Q: The target is a THAP4-like heme-binding beta-barrel domain-containing protein from Embryophyta: MMMNQETPSSSSSSSSSSSVHPSVLPISFLLGTWKGEGEGGFPTINSFKYGEQLTFSHSPGKPVIAYSQKTWKLASGEPMHAESGYWRPKPDGTIEVVIAQSTGLVEVQKGAYDAEKKVVKLQSEVVGNASKVKEITRTFEIVNGELSYVVQMATKMVTLQPHLKAILKKL

The starting binder is a nanobody, numbered sequentially along its chain: QVQLQESGGGLVQPGGSLRLSCAASGDISRFYVLGWYRQSPGKQRELVATILPLFDDNHVYSVKGRFTISRENAKNAWYLQMNSLKPEDTGVYYCHAYGRRSRRSWGQGTQVTVSS

Structure prediction before any mutation:
Amino acid sequence: MMMNQETPSSSSSSSSSSSVHPSVLPISFLLGTWKGEGEGGFPTINSFKYGEQLTFSHSPGKPVIAYSQKTWKLASGEPMHAESGYWRPKPDGTIEVVIAQSTGLVEVQKGAYDAEKKVVKLQSEVVGNASKVKEITRTFEIVNGELSYVVQMATKMVTLQPHLKAILKKL
Amino acid sequence: QVQLQESGGGLVQPGGSLRLSCAASGDISRFYVLGWYRQSPGKQRELVATILPLFDDNHVYSVKGRFTISRENAKNAWYLQMNSLKPEDTGVYYCHAYGRRSRRSWGQGTQVTVSS
């Protein structure tokens, strides 16, 4: 399970759109703060729901997006997981992402983006500090102005299966 | 490591067409990007077109509107269709693949010459 309780980290905020680095422009549809709800589960994990906030920000002229995330239990409002990282899109349509989860799990993700369809697809190259998890994929998409994602997970015993999904509205 | 080999280059008149092929020694379906680059004498290698296998529709970017890229997973190959060729399209064309573990593979190049 990728979710755990932790206090949210402060997110960097940036409102500078006129200095967005050319490498960031194709995925600038992610920039901003998004809030909504997700649900999770796995063949070995009972289903659950959660609230979520994602923030994507960048410093003017830098070829990188800073990413932060926090979640909470919908029923109680109690804080759950947090994570942060950096997204580095490339001119050839590929992207590299590093993520540190509050549980201690680390991810090196690589993949590709489609600027016209507003989709980013990631597949893990490294999943570190993990006892069971072997692979994590992440797909982010803007559908009707909302950010939708699916996280898939594989373990030694279970092939790649959906684990988390969410729909978030831009604040 | 995947080995790449281009073919289909040659001499062609202005306005003509060529189809370049890149054959890969292994499975290309899980690569992040497959592409074509070109290099004119004295210039840096520049991106011509890419195709992104991670997307179901084989999402395609092309920086030259007269060129299209396509792939055949069953043959571990991808292609650059070049139409309405001009003398400025002359150069060495390289196929390129970028996959897991940050592995980048390049072909040896195929010469395209557009001349009367």

A: All structures and binding outcomes here are computed predictions, not laboratory measurements.

Q: The first step is V33N/F55L/R100Y. The binder's Val33 rests on the target's Thr94, Phe55 covers target Ala112, Tyr113, Asp114, Val119 and Lys121, and Arg100 hydrogen-bonds to the target backbone at Ser124. Would this be a gain or a loss for binding?

A: A predicted gain, making this the current lead. Asn33 adds a hydrogen bond to target Asp92, Leu55 covers the same patch except Val119, and Tyr100 lies against target Glu125. Binder Asp56 gains a salt bridge to target Lys121, while Asp57 loses one to target Lys117. No single mutation can take the credit.

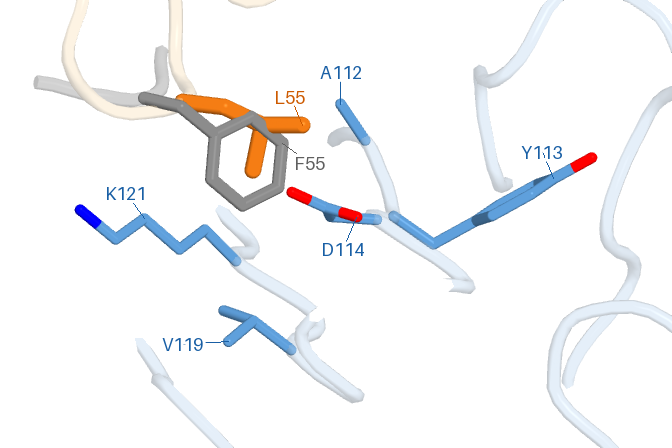
F55L, with the old side chain gray, the new one orange, and target Ala112, Tyr113, Asp114, Val119 and Lys121 blue. The close-ups each come from a single predicted structure, whose polar contacts are dashed; the text goes by what most predictions agree on, which may be fewer bonds.

Q: Weaker or stronger: the binder with L52N/Y100R/R101G? Leu52 sits against target Gly93 and Ala112, Tyr100 touches target Glu125, and Arg101 makes a backbone hydrogen bond to that glutamate.

A: Weaker, by prediction. Gly101 preserves the backbone bond, but Asn52 keeps only Ala112, Arg100 hardly reaches the target, and binder Asn33 and Leu47 lose target Asp92. A polar amide may be a poor substitute for leucine's nonpolar surface.

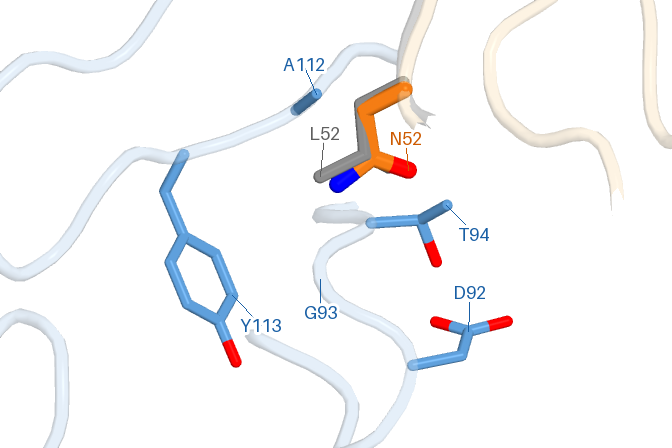
L52N beside target Asp92, Gly93 and Ala112.

Q: Does L52H/Y100R/R104K weaken the interaction? It replaces the same leucine and tyrosine, plus Arg104, which grazes target Asp92.

A: Yes, the modelled interaction weakens. His52 keeps leucine's partners and bonds to the Asp92 backbone, Arg100 bonds to the target's Ser124 backbone, and Lys104 makes no lasting contact. Binder Arg30 gains target Gln123 and Glu135, though Leu47 loses Asp92. Extra polar contacts apparently do not guarantee a better fit.

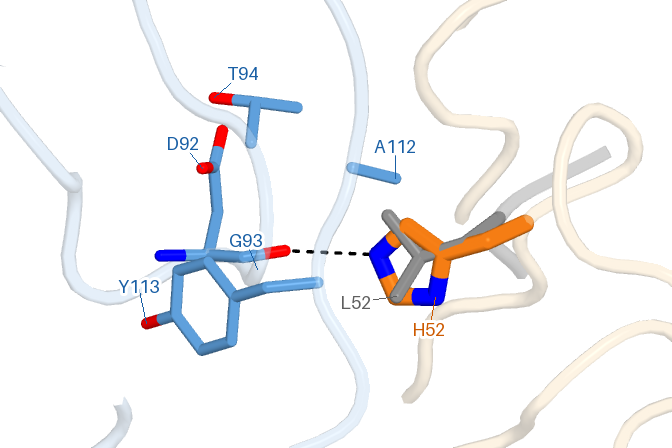
L52H with target Asp92, Gly93 and Ala112.

Q: Would L52Q/Y100R/R104E, replacing those same three residues, be a gain or a loss?

A: A predicted loss. Gln52 and Arg100 make the contacts just described for histidine and arginine, and Glu104 finds no steady partner. The contacts do not explain the decline, though stripping water from a polar group at binder position 52 may be costly.

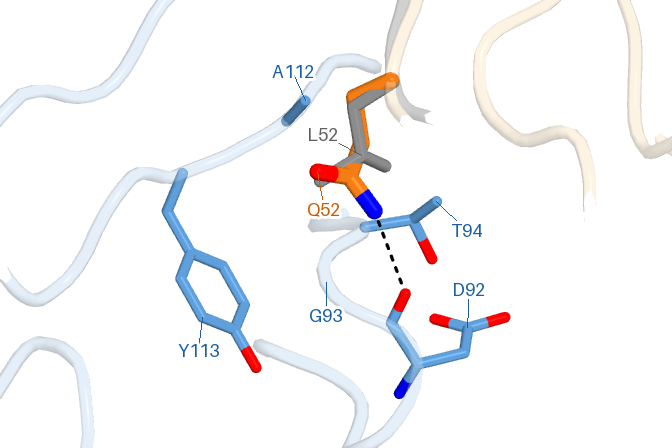
L52Q near target Asp92, Gly93 and Ala112.

Q: Weaker or stronger with Y98L/Y100N/R101N? The binder's Tyr98 lies on target Thr94 and hydrogen-bonds to target Glu96, while Tyr100 and Arg101 hold target Glu125.

A: Far weaker in the prediction. Leu98 loses steady contact, and both asparagines merely brush Glu125. Binder Tyr32 also lets go of Glu125, and His59 of target Asp114. Loosening the hold on both glutamates at once probably contributes.

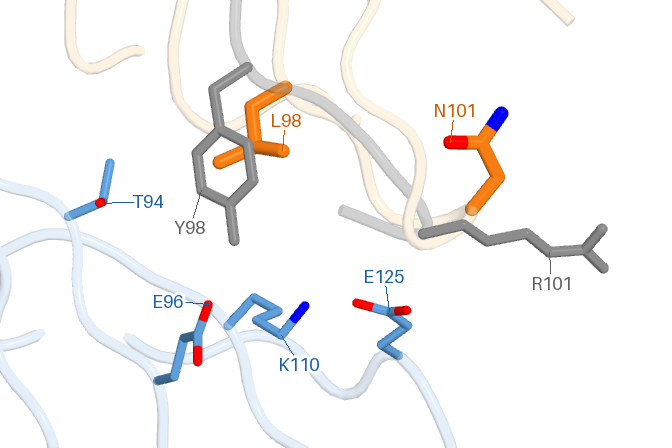
Y98L/R101N with target Thr94, Glu96, Lys110 and Glu125.

Q: Does F31S/N33S/L52Q weaken the interaction? Phe31 has no steady partner, Asn33 contacts target Asp92 and Thr94, and Leu52 covers target Gly93 and Ala112.

A: Yes, predicted binding falls sharply. The binder cannot be placed reliably, so no new contacts can be read. Gln52 also appears in an earlier loss, but any of these mutations could contribute.

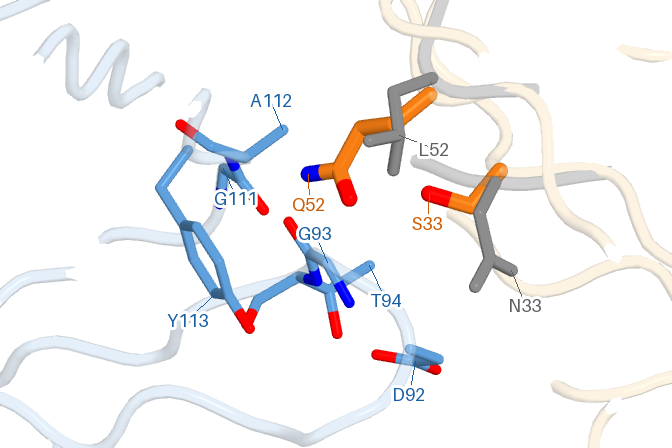
N33S/L52Q laid onto the earlier design's pose, near target Asp92, Gly93, Thr94 and Ala112.

Q: Would L54I/Y98F/R101E be a gain or a loss? Leu54 touches target Gly111 and Gln123, Tyr98 bonds to target Glu96, and Arg101 to target Glu125.

A: A large predicted loss, with no trustworthy binding geometry. Phenylalanine lacks tyrosine's hydroxyl, Glu101 could repel Glu125, and isoleucine branches closer to the backbone, but these are only possible causes.

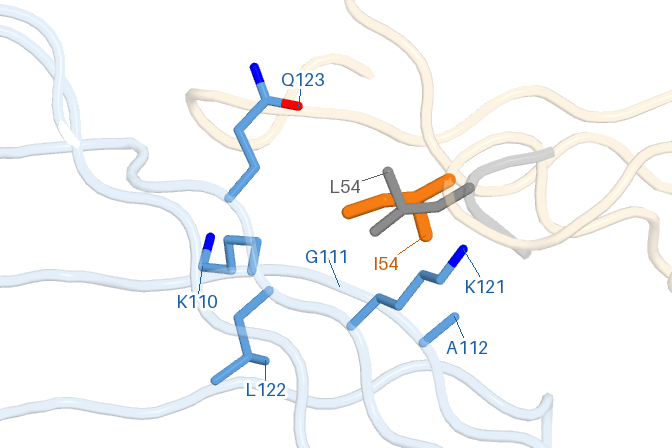
L54I among target Gly111, Lys121 and Gln123.

Q: Weaker or stronger with N33A alone? Asn33 hydrogen-bonds to target Asp92 and rests on target Thr94.

A: Stronger by prediction, so Ala33 joins the current lead. It only skims those two residues, while binder Tyr32 loses its packing against target Glu125 and His59 its bond to target Asp114. The contacts do not explain the gain; perhaps a small side chain fits more easily here.

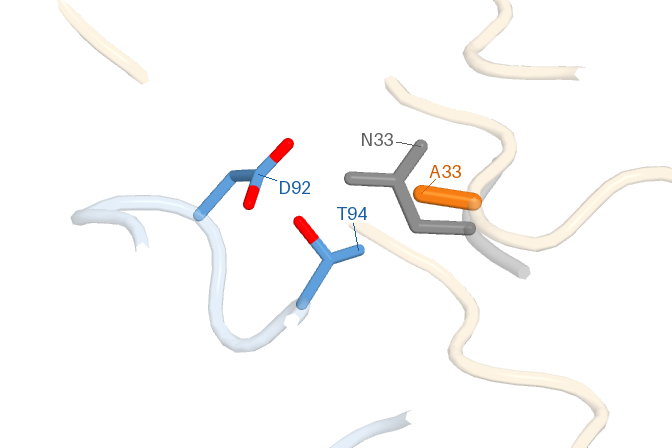
N33A beside target Asp92 and Thr94.

Q: Does Y100R by itself weaken the interaction? Tyr100 lies against target Glu125.

A: No, predicted binding is essentially unaffected, and the current lead keeps tyrosine. Arg100 also lies against Glu125 and bonds to its backbone, while binder Ser102 loses its bond to target Lys110. This suggests that the earlier losses involving Y100R owe more to the accompanying mutations.

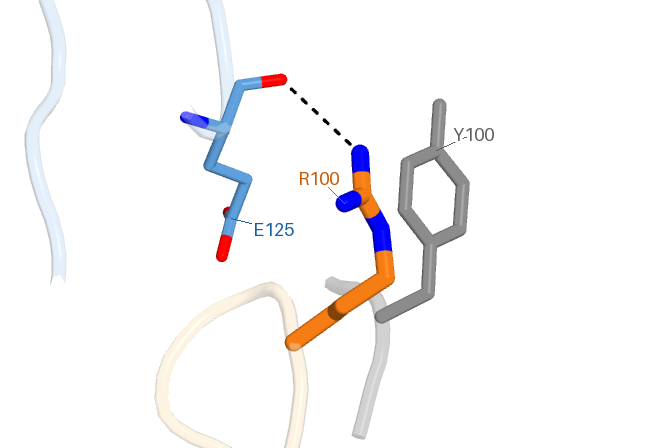
Y100R next to target Glu125.

Q: Would D57T/Y100R/S102D be a gain or a loss? Asp57 has no steady contact, Tyr100 touches target Glu125, and Ser102 bonds to target Lys110.

A: A predicted gain, and all three enter the current lead. Thr57 grazes target Asp114 and Lys117, and Arg100 bonds to the Glu125 backbone. Binder Thr50 gains target Asp92 as Arg104 loses its salt bridge there, and Leu54 gains target Lys121. Asp102 sits near target Glu96, a like-charge pairing that does not explain an improvement. Removing negative charge near Asp114 may help, but that mutation is not isolated.

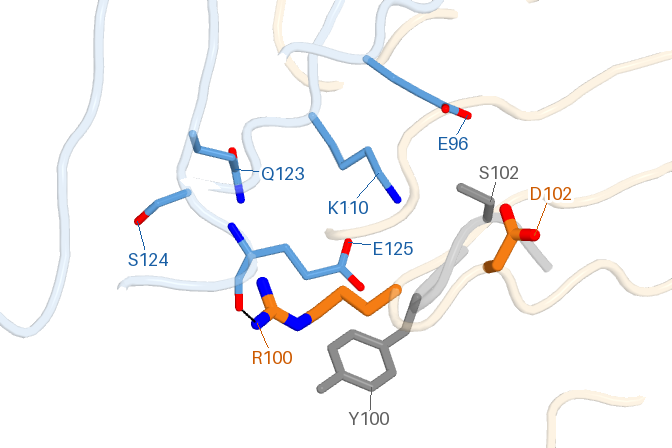
Y100R/S102D with target Glu96, Lys110 and Glu125.

Q: Weaker or stronger with L54V? Leu54 now spans target Gly111, Lys121 and Gln123.

A: Weaker, as modelled. Val54 trades Lys121 for target Ala112, and new contacts from binder Tyr32, Asp56 and His59 do not compensate. Both side chains are nonpolar, so leucine's reach and shape probably matter.

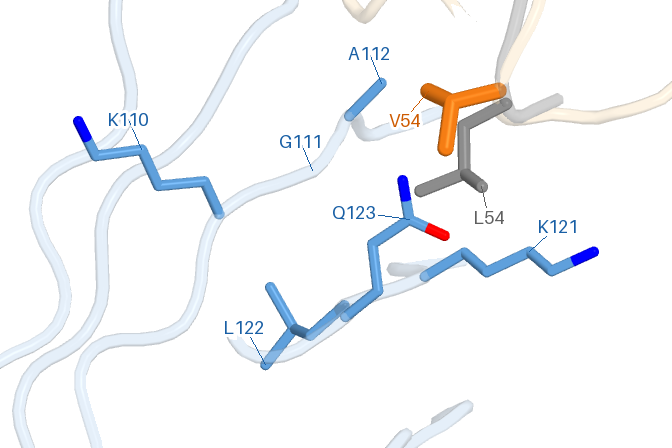
L54V among target Gly111, Ala112, Lys121 and Gln123.

Q: Does L52N/N58T/R101G weaken the interaction? Leu52 covers target Gly93 and Ala112, Asn58 has no lasting contact, and Arg101 has its backbone bond to target Glu125.

A: Yes, severely in the prediction, and no dependable pose emerges. L52N and R101G recur from an earlier loss, which casts suspicion on that pair without clearing N58T.

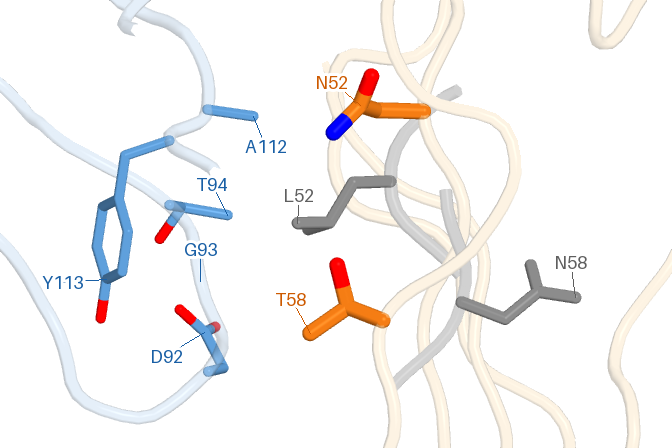
L52N/N58T with target Asp92, Gly93 and Ala112.

Q: Would L54M/L55F/D102H be a gain or a loss? Leu54 touches target Gly111, Lys121 and Gln123, Leu55 covers target Ala112 through Asp114 and Lys121, and Asp102 is near target Glu96.

A: A predicted loss. Met54 gives up Gln123, although Phe55 adds target Val119 and His102 removes the like-charge pairing while making only glancing contacts. The two leucines may simply match this strand surface better.

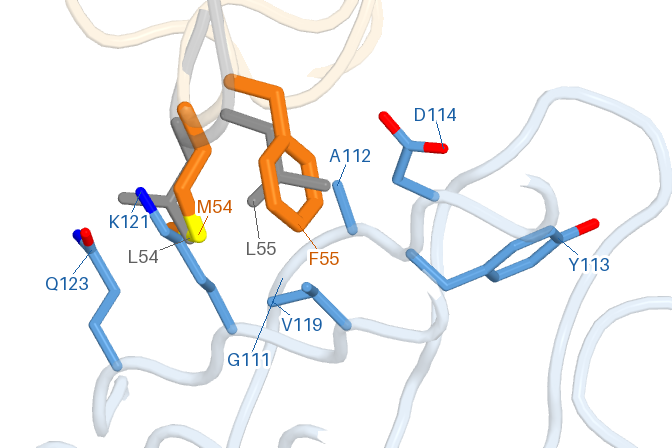
L54M/L55F over target Gly111, Ala112, Val119, Lys121 and Gln123.

Q: Weaker or stronger with R100K? Arg100 rests on target Glu125 and bonds to its backbone.

A: Neither, by prediction, so arginine stays. Lys100 keeps the packing without the hydrogen bond, suggesting that this bond adds little.

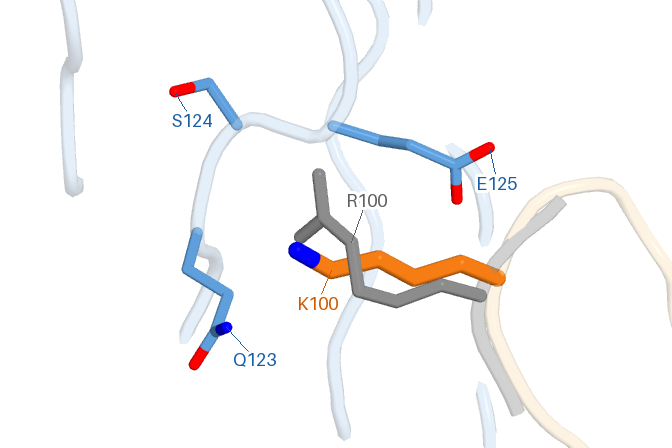
R100K near target Gln123, Ser124 and Glu125.

Q: Does Y32D/L54N/Y98L weaken the interaction? Tyr32 lies on target Lys110 and bonds to target Glu125, Leu54 covers the target patch around Gly111, and Tyr98 holds target Thr94 and Glu96.

A: Yes, computed binding is far weaker, and the binder's placement is uncertain. Replacing three packing side chains probably removes too much support, and Asp32 might also repel Glu125.

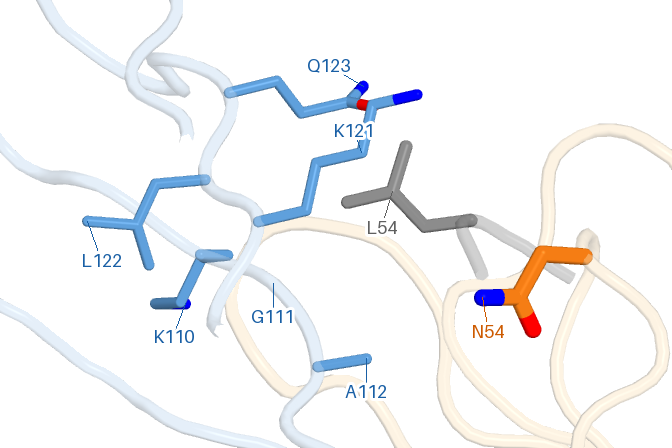
L54N laid onto the earlier design's pose, beside target Gly111, Lys121 and Gln123.

Q: Would L52V/L55F/T57D be a gain or a loss? Leu52 touches target Gly93 and Ala112, Leu55 covers the target patch around Tyr113, and Thr57 brushes target Asp114 and Lys117.

A: A large predicted loss. Val52 loses Gly93, Phe55 adds target Val119, and Asp57 forms a salt bridge with Lys117 but lies near the negative Asp114, which binder His59 now contacts. Shorter reach and charge repulsion may outweigh the additions.

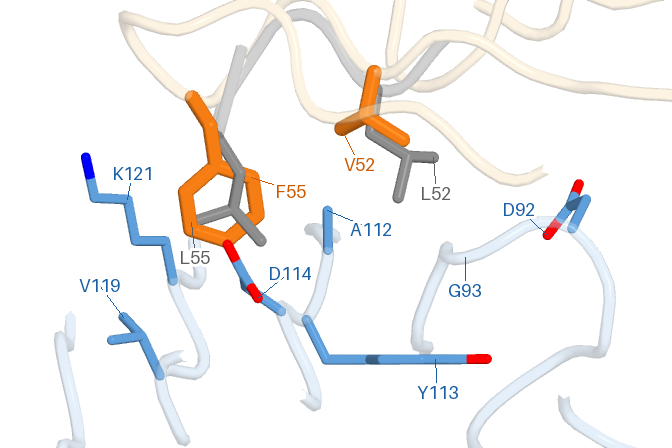
L52V/L55F with the old binder laid onto the new pose, near target Gly93, Ala112, Asp114 and Val119.

Q: Weaker or stronger with Y32E/L52P/R100S? Tyr32 holds target Lys110 and Glu125, Leu52 target Gly93 and Ala112, and Arg100 target Glu125.

A: Far weaker by prediction, and in a different pose. Glu32 meets target Thr137, Thr139, Val150 and Gln152, Pro52 meets target Gln123 and Leu160, and Ser100 meets target Glu141, Ser148 and Tyr149. The shift probably reflects the loss of the original anchors.

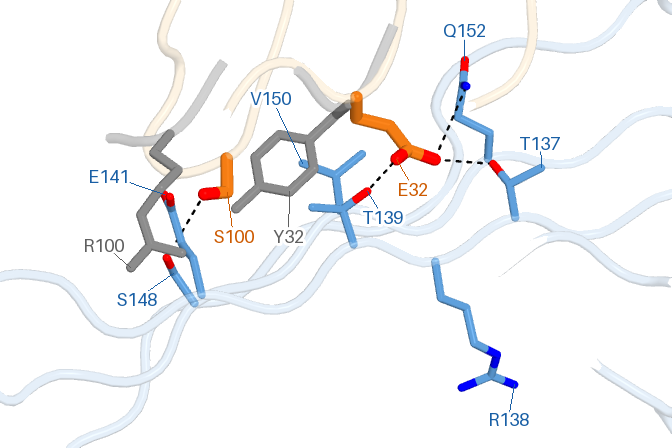
Y32E/R100S with the old binder laid onto the new pose, near target Thr137, Thr139, Glu141, Ser148 and Gln152.

Q: Which design is best overall?

A: The current lead, which differs from the start by V33A/F55L/D57T/S102D. It is predicted to bind far better than the starting nanobody, with a confidently modelled interface. Its sequence is: QVQLQESGGGLVQPGGSLRLSCAASGDISRFYALGWYRQSPGKQRELVATILPLLDTNHVYSVKGRFTISRENAKNAWYLQMNSLKPEDTGVYYCHAYGRRDRRSWGQGTQVTVSS

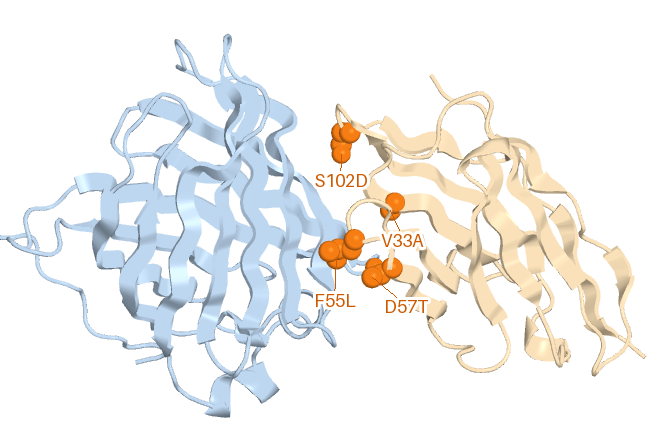
The whole final complex, with the target pale blue, the binder pale orange and side chains that differ from the start as orange spheres.

Q: What does this target want from a binder?

A: The predictions favor leucines at binder positions 52, 54 and 55, covering target Gly93, Gly111 through Asp114, Lys121 and Gln123. They also favor keeping Tyr32 against target Lys110 and Glu125, and Tyr98 against target Thr94 and Glu96, each combining packing with a hydrogen bond. Of these five, only Leu54 is supported by a single-mutation comparison. Binder Arg101 adds a backbone bond to target Glu125, while Leu47, Thr50 and Tyr61 hold the target loop at Pro91 and Asp92.

On the binder, alanine is preferred to asparagine at 33, position 100 accepts tyrosine, arginine or lysine, and Thr57 and Asp102 are supported only in combination. The predictions disfavor shortening Leu54, as well as combinations that put polar or smaller residues at 52 or replace either tyrosine. Here, side-chain fit appears to matter more than extra hydrogen bonds or salt bridges.